The target is an acyltransferase from Actinomycetes, possibly a single domain of it: MFCTCSHAIGSESQRAGPATVQSIVVGDGAWVGARSILMPGSVVGTGTIVAAGSVVTGVCSANSLYAGVPARWVRDL

The starting antibody Fv, numbered sequentially along each chain, is: VH: EVKLEESGGGLVQPGGSMKLSCVASGFTFKKIQMNWVRQSPEKGLEWVAEIAHKENNYGTHYAESVKGRFTISRDDSKSSVYLQMNNLRPEDTGIYYCTRLTRIGFDYWGQGTLVTVSA VL: DIVLTQSPASLAVSLGQRATISCRASESLTIGGRMFLNWFQQKPGQPPKLLIYSASKLASGVPARFSGSGSGTDFSLNIHPMEEDDIAMYFCQQDYQGPRTFGGGTKLEIK

Here is the predicted structure of the unmutated complex.
Amino acid sequence: MFCTCSHAIGSESQRAGPATVQSIVVGDGAWVGARSILMPGSVVGTGTIVAAGSVVTGVCSANSLYAGVPARWVRDL
Amino acid sequence: EVKLEESGGGLVQPGGSMKLSCVASGFTFKKIQMNWVRQSPEKGLEWVAEIAHKENNYGTHYAESVKGRFTISRDDSKSSVYLQMNNLRPEDTGIYYCTRLTRIGFDYWGQGTLVTVSA
Amino acid sequence: DIVLTQSPASLAVSLGQRATISCRASESLTIGGRMFLNWFQQKPGQPPKLLIYSASKLASGVPARFSGSGSGTDFSLNIHPMEEDDIAMYFCQQDYQGPRTFGGGTKLEIK
């Protein structure tokens, strides 16, 4: 499974083999702030911004700002 | 025309409880994040609480100064947001504004309701 | 928490001249080309009114003599030319990260 946008900064798959890797999906036009971590299986929705230093553990809605550890919805964009 | 109207303020003794209400009209309330912001001479403008819309699971967050004492809630069928305030302290005194948060920001505010916490 | 420090606390400006109010954030409010810094005007007895969002964009109905600029941690609100209607308190506010915070305010008066 592939992302069509930029991948996580500072995060790599923790498991060997293609079938054991949970994907990270970053939607079109998304922006992931510096030093953020995208955990395996996380999704950053289209047009969403993840604030610097955040840890994403789940699904971030489209067109939104997420921030924190763990990242939580802050506002619509 | 967007309107936000707060109610429920008044005088209360320390340790008391009070529930504020805000009725909204002129926009699709269920799609909009709602907030309470208070203002006092001592602390200026201070964000108090927020509640997200349904698509973000009505997620709530609170200022540290009110955590555990205040609860924000909403009723989309009544286009209303509420603030339950328990164990009130003198430093909670202020004008409480209901405001919405859109892509523009806090673009509409109510006129506010005064909460006075005094012995 | 992100601290917003406004300066000056009070400012007197002659009619027709330029007023400049500064807001400094304790952390960068800029990411992905977006600035999460807003400006509000508050007149006595009224709620705050949104003037500027995203650091530089005018809210609906706000006169063009208001402008905002800045990025990162340093932001400014400019009023030029200064008019009598602009006598008010001005606040910066961030919605980059919870808890949302406001500056301490700047009182603007006619000199």

All structures and binding effects described here are computed predictions, not measurements.

The first candidate is heavy-chain p.Asn56Gly + light-chain p.Arg34Phe. Asn56 hydrogen-bonds to target Ser61 and Tyr66 and rests on Trp73, while Arg34 lies against target Ile49 and Leu77. Predicted binding is essentially unchanged, so the starting sequence remains the working design. Gly56 makes no lasting contact, whereas Phe34 keeps both hydrophobic partners and adds target Phe2. The loss and gain may cancel.

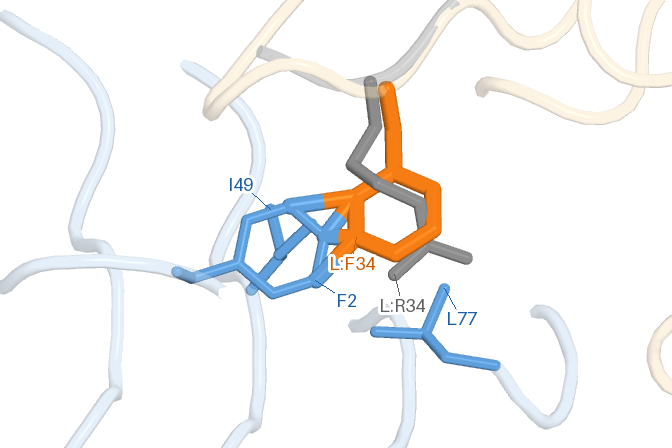
Light-chain p.Arg34Phe, with the old side chain gray, the new one orange, and target Phe2, Ile49 and Leu77 blue. These views use one predicted model apiece and draw its polar contacts as dashes; a bond that most other predictions lack is treated as absent in the text.

The next candidate combines heavy-chain p.Asn56Ala + light-chain p.Arg34Tyr + p.Asp95Asn + p.Arg100Val. Besides the same two positions, it alters Asp95, which salt-bridges target Arg75, and Arg100, which touches target Val74 and hydrogen-bonds to its backbone. It is predicted to bind worse and is dropped. No reliable binding mode emerges, though removing several polar contacts together is a plausible cause.

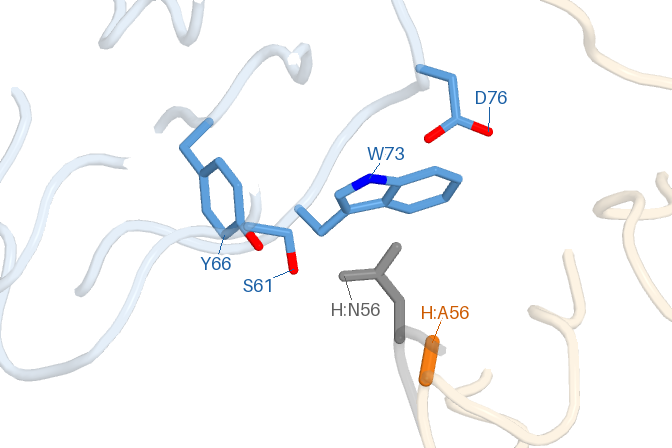
Heavy-chain p.Asn56Ala, overlaid on the earlier pose, with target Ser61, Tyr66, Trp73 and Asp76.

In heavy-chain p.Thr102Lys + light-chain p.Ile31Gln, the outgoing threonine makes a backbone hydrogen bond to target Arg75, and the isoleucine covers target Trp31, Gly33, Ile49 and Ala51. The modelled interaction gets weaker, and neither swap is kept. The new contacts are uncertain, but polar glutamine may suit this nonpolar patch poorly.

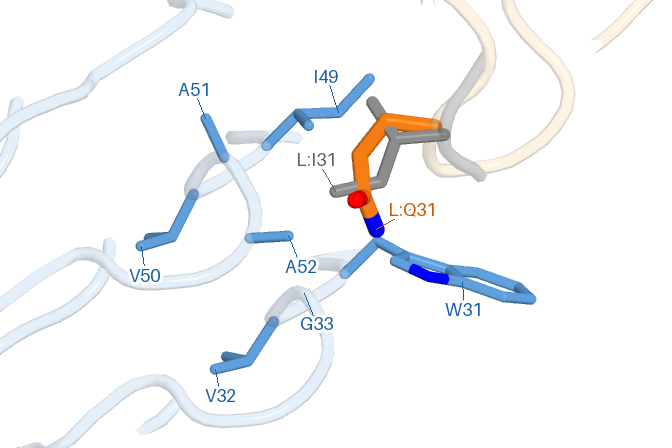
Light-chain p.Ile31Gln beside target Trp31, Gly33, Ile49 and Ala51.

Heavy-chain p.Glu50Phe + light-chain p.Phe36Thr replaces a glutamate with no steady partner and a phenylalanine set against target Leu65, Arg75 and Leu77. The pair is predicted to impair binding and is discarded. The antibody cannot be placed with confidence; threonine may be too small to span the two target leucines.

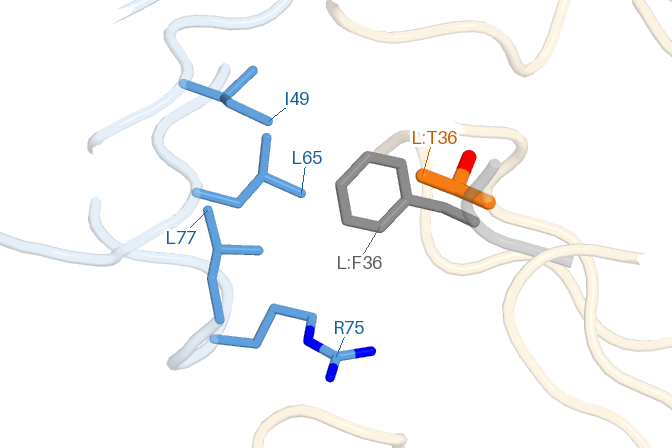
Light-chain p.Phe36Thr, overlaid on the earlier pose, with target Ile49, Leu65, Arg75 and Leu77.

Next comes heavy-chain p.Leu101Lys + light-chain p.Gly32Tyr. Leu101, in CDR-H3, leans on target Arg75, and Gly32, in CDR-L1, grazes target Trp31. These swaps are predicted to destabilize the complex and are set aside. Without a dependable pose, repulsion between lysine and target Arg75 and crowding by tyrosine are only possibilities.

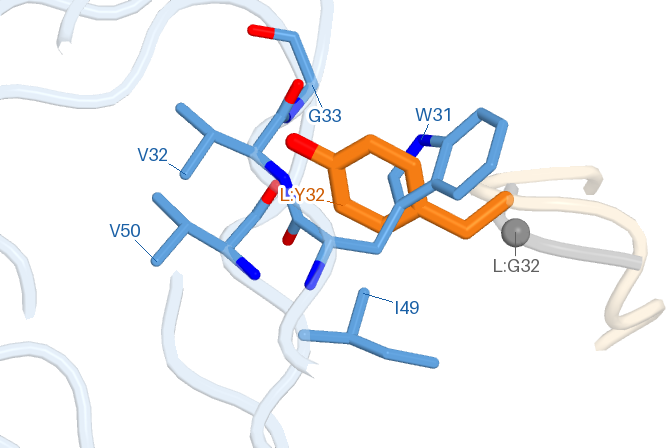
Light-chain p.Gly32Tyr, overlaid on the earlier pose, with target Trp31, Val32, Gly33, Ile49 and Val50.

Heavy-chain p.Asn56His + light-chain p.Ile31Ala revisits the asparagine bonded to target Ser61 and Tyr66 and the isoleucine on the patch around target Trp31. This candidate is predicted to bind better and becomes the working design. His56 both rests on and hydrogen-bonds to target Trp73, while Ala31 retains only target Trp31. Elsewhere, heavy-chain Gln33 gains a bond to the target Val74 backbone, light-chain Tyr96 and Gln97 reach target Leu65 and Ala51 respectively, and light-chain Phe36 leaves target Arg75. The smaller alanine may let neighboring loops settle closer, although its effect cannot be separated from that of histidine.

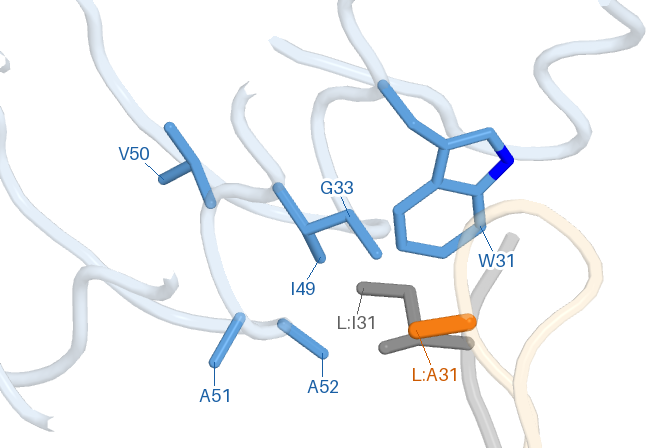
Light-chain p.Ile31Ala with target Trp31, Gly33, Ile49 and Ala51.

On this background, heavy-chain p.Glu50Asp + p.His56Trp alters Glu50, now salt-bridged to target Arg72, and the histidine on target Trp73. The modelled interaction gets much weaker, so both swaps are rejected. No trustworthy pose results. The shorter aspartate may fall short of the arginine, and tryptophan may be too bulky for the histidine's site.

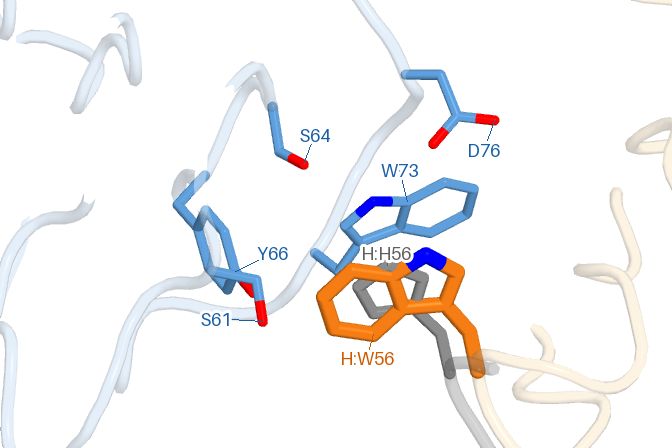
Heavy-chain p.His56Trp near target Ser61, Ser64, Tyr66, Trp73 and Asp76.

Another candidate carries heavy-chain p.Thr102Gly + p.Ile104Leu + light-chain p.Gly32Phe + p.Gly98Glu. Thr102 has a backbone bond to target Arg75, which Ile104 only brushes; Gly32 skims target Trp31 and Ile49, and Gly98 skims target Arg72. It is predicted to bind worse and is not retained. Its contacts are unresolved, but adding and removing glycines could disturb the shapes of three loops.

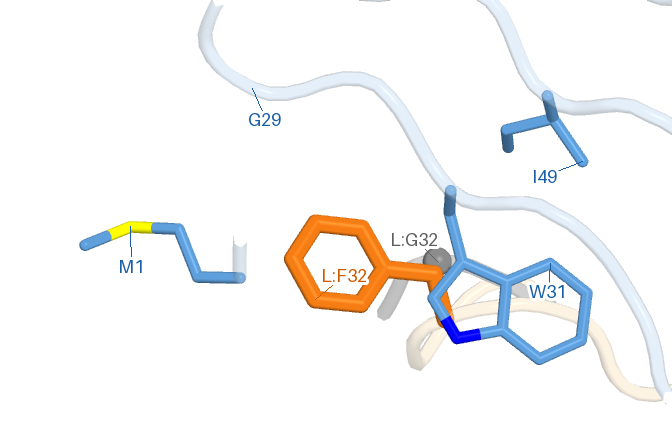
Light-chain p.Gly32Phe with target Met1, Gly29, Trp31 and Ile49.

Light-chain p.Gly32Met + p.Gly98Glu changes just those two lightly contacting glycines. The swaps are predicted to impair binding, leaving the working design unchanged. Met32 reaches target Gly29 and Trp31, and light-chain Ala31 picks up target Ile49, but Glu98 finds no stable partner. The added packing does not explain the result; perhaps these side chains strain their loops.

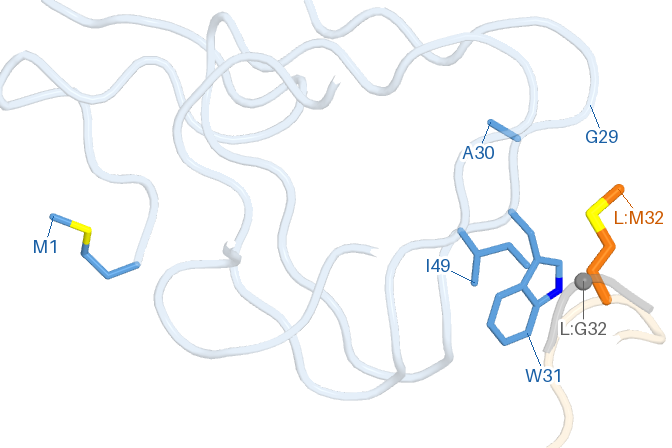
Light-chain p.Gly32Met with target Met1, Gly29, Ala30, Trp31 and Ile49.

Heavy-chain p.Gln33Lys + p.Leu101Glu + light-chain p.Gly98Pro + p.Arg100Trp involves residues facing one target strand. Gln33 touches target Trp73 and, like Arg100, bonds to the target Val74 backbone; Leu101 meets target Arg75, and Gly98 grazes target Arg72. The set is predicted to stabilize the complex and is carried forward.

Lys33 preserves the glutamine's contacts, and Glu101 forms a salt bridge with target Arg75. Pro98 sits against target Ala67 and Arg72, and Trp100 against target Val74. Light-chain Asp95 gains a backbone bond to target Arg75 as heavy-chain Thr102 and Arg103 lose theirs, and heavy-chain His53 loses its bond to target Asp76. Charge pairing and nonpolar packing together probably outweigh these losses.

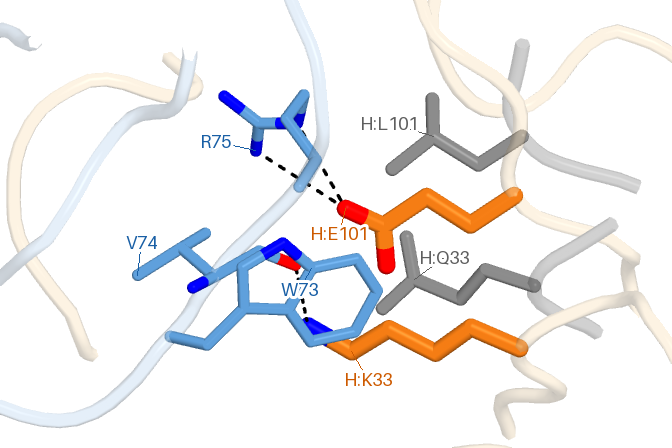
Heavy-chain p.Gln33Lys + p.Leu101Glu along target Trp73, Val74 and Arg75.

Light-chain p.Glu27Leu + p.Ala31Val + p.Arg34Gly + p.Tyr96Phe follows. Glu27 lies marginally against target Arg35, Ala31 touches target Trp31, and Arg34 covers target Ile49 and Leu77. Tyr96 contacts target Ala51 and Leu65 and bonds to the Ala52 backbone. The candidate is predicted to bind far worse and is dropped. Val31 adds target Ile49, but Leu27 scarcely reaches target Ala52, and Gly34 holds nothing. Phe96 keeps the ring contacts without the hydrogen bond, light-chain Gln97 also loses its bond to target Ala52, and heavy-chain Arg103 leaves target Leu77. Losing these bonds and uncovering that leucine are the likely costs.

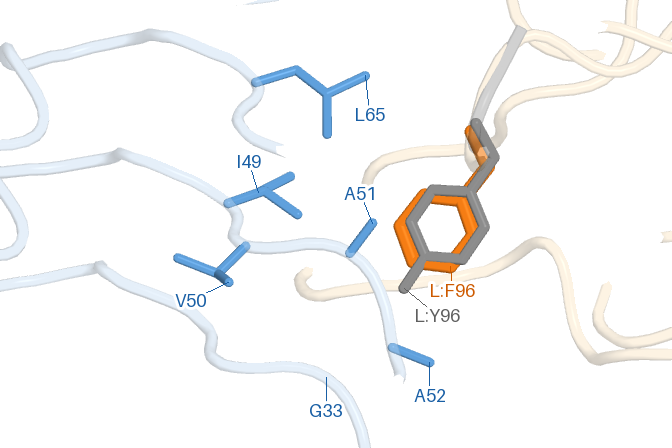
Light-chain p.Tyr96Phe among target Ile49, Ala51, Ala52 and Leu65.

Light-chain p.Pro98Gln + p.Trp100Leu replaces the CDR-L3 proline on target Ala67 and Arg72 and the tryptophan on target Val74. The modelled interaction gets far weaker, and neither swap is adopted. The new contacts cannot be assigned, but glutamine may leave the loop less rigid, and leucine may cover the target valine less fully.

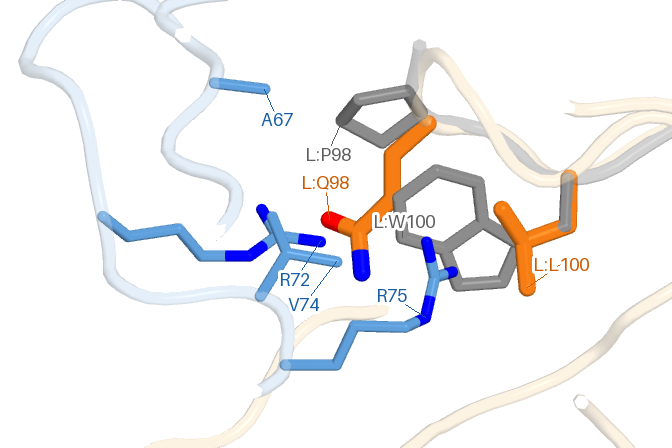
Light-chain p.Pro98Gln + p.Trp100Leu, overlaid on the earlier pose, with target Ala67, Arg72, Val74 and Arg75.

Light-chain p.Ala31Ile + p.Tyr96Trp enlarges both the alanine on target Trp31 and the tyrosine bonded to target Ala52. It is predicted to destabilize the complex greatly, and the working design stands. Both new residues meet target Ile49, and Trp96 keeps target Leu65, but neither it nor light-chain Gln97 bonds to target Ala52. Light-chain Arg34 and Phe36 lose target Ile49 and Leu65 respectively, suggesting that the extra bulk displaces neighbors.

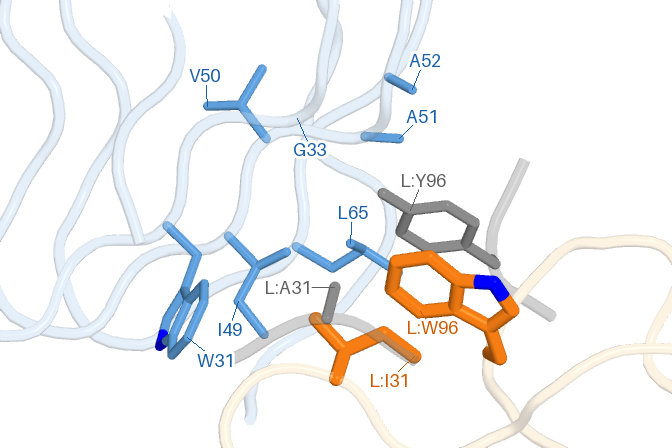
Light-chain p.Ala31Ile + p.Tyr96Trp with target Trp31, Ile49, Ala51, Ala52 and Leu65.

Heavy-chain p.His56Asn + light-chain p.Ala31Ile + p.Pro98Gly + p.Trp100Arg returns four positions to their starting residues. His56 bonds to target Trp73, Ala31 touches target Trp31, and Pro98 and Trp100 together cover target Ala67, Arg72 and Val74. The reversion is predicted to impair binding severely and is rejected. Its placement is uncertain, but the remaining heavy-chain Lys33 and Glu101 may depend on some of the residues removed.

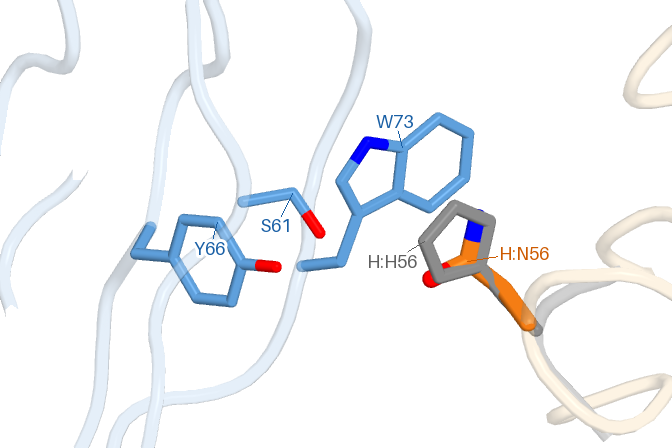
Heavy-chain p.His56Asn near target Ser61, Tyr66 and Trp73.

Heavy-chain p.His53Pro + light-chain p.Asp95Leu changes a histidine resting on target Trp73 and an aspartate that holds target Arg75 through packing, a backbone bond and a salt bridge. This candidate is predicted to bind far better and becomes the working design. Pro53 stays on target Trp73, and Leu95 keeps the packing and backbone bond without the salt bridge. No new contact explains the gain. Proline may stiffen CDR-H2, and with heavy-chain Glu101 already pairing with the target arginine, leucine may be easier to bury than a second acid.

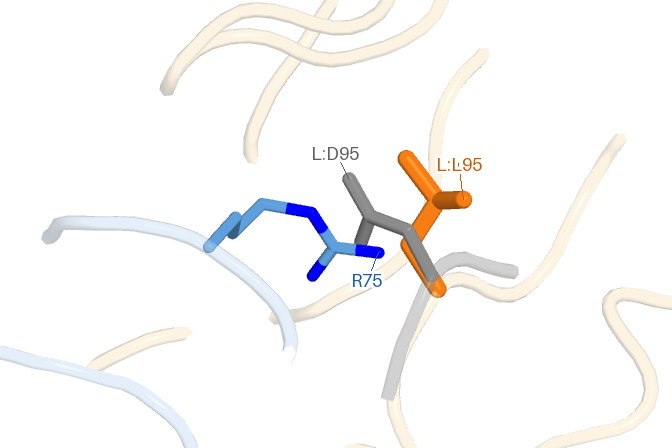
Light-chain p.Asp95Leu beside target Arg75.

Light-chain p.Leu95Asp + p.Trp100Tyr exchanges that leucine on target Arg75 and the tryptophan on target Val74. The modelled interaction gets weaker, so the pair is not kept. Asp95 regains its salt bridge, and Tyr100 touches target Val74 and hydrogen-bonds to target Arg75. In the light chain, Gln97 gains target Ala51, Pro98 trades target Ala67 for Val74, and Glu27 loses a salt bridge with target Arg35. The extra polar bonds apparently do not make up for these losses and the reduced nonpolar surface.

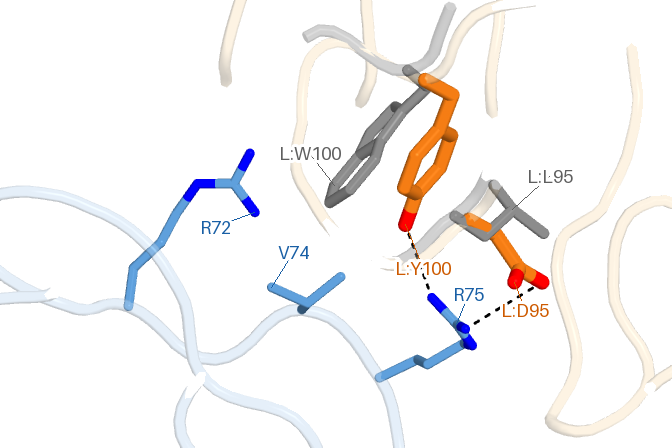
Light-chain p.Leu95Asp + p.Trp100Tyr with target Arg72, Val74 and Arg75.

The best design overall carries heavy-chain p.Gln33Lys + p.His53Pro + p.Asn56His + p.Leu101Glu + light-chain p.Ile31Ala + p.Asp95Leu + p.Gly98Pro + p.Arg100Trp. It is predicted to bind far better than the starting antibody, with a confidently modelled interface. Its sequence is: VH: EVKLEESGGGLVQPGGSMKLSCVASGFTFKKIKMNWVRQSPEKGLEWVAEIAPKEHNYGTHYAESVKGRFTISRDDSKSSVYLQMNNLRPEDTGIYYCTRETRIGFDYWGQGTLVTVSA VL: DIVLTQSPASLAVSLGQRATISCRASESLTAGGRMFLNWFQQKPGQPPKLLIYSASKLASGVPARFSGSGSGTDFSLNIHPMEEDDIAMYFCQQLYQPPWTFGGGTKLEIK

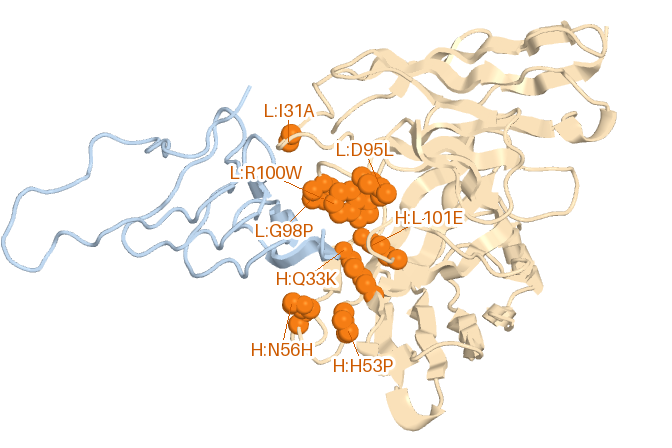
The whole final complex, with the target pale blue, the antibody pale orange, and side chains that differ from the start as orange spheres.

The predictions favor a binder that grips the target strand from Arg72 to Arg75. Glutamates at heavy-chain 50 and 101 pair with those two arginines. Heavy-chain Lys33, Ala52, Pro53 and His56 surround target Trp73, with the lysine also bonding to the target Val74 backbone. Light-chain Leu95, Pro98 and Trp100 supply nonpolar cover along the same strand. On the patch formed by target Ile49, Leu65 and Leu77, the models favor a long or aromatic side chain at light-chain 34 and phenylalanine at 36. Nearby, they favor small residues at light-chain 31 and 32, with light-chain Tyr96 and Gln97 bonded to the target Ala52 backbone.

The predictions disfavor lysine at heavy-chain 101, tryptophan at heavy-chain 56, a second acid beside target Arg75, bulk at light-chain 31 or 32, and loss of the hydroxyl at light-chain 96. Because every candidate combines several swaps, these preferences for individual positions remain inferences.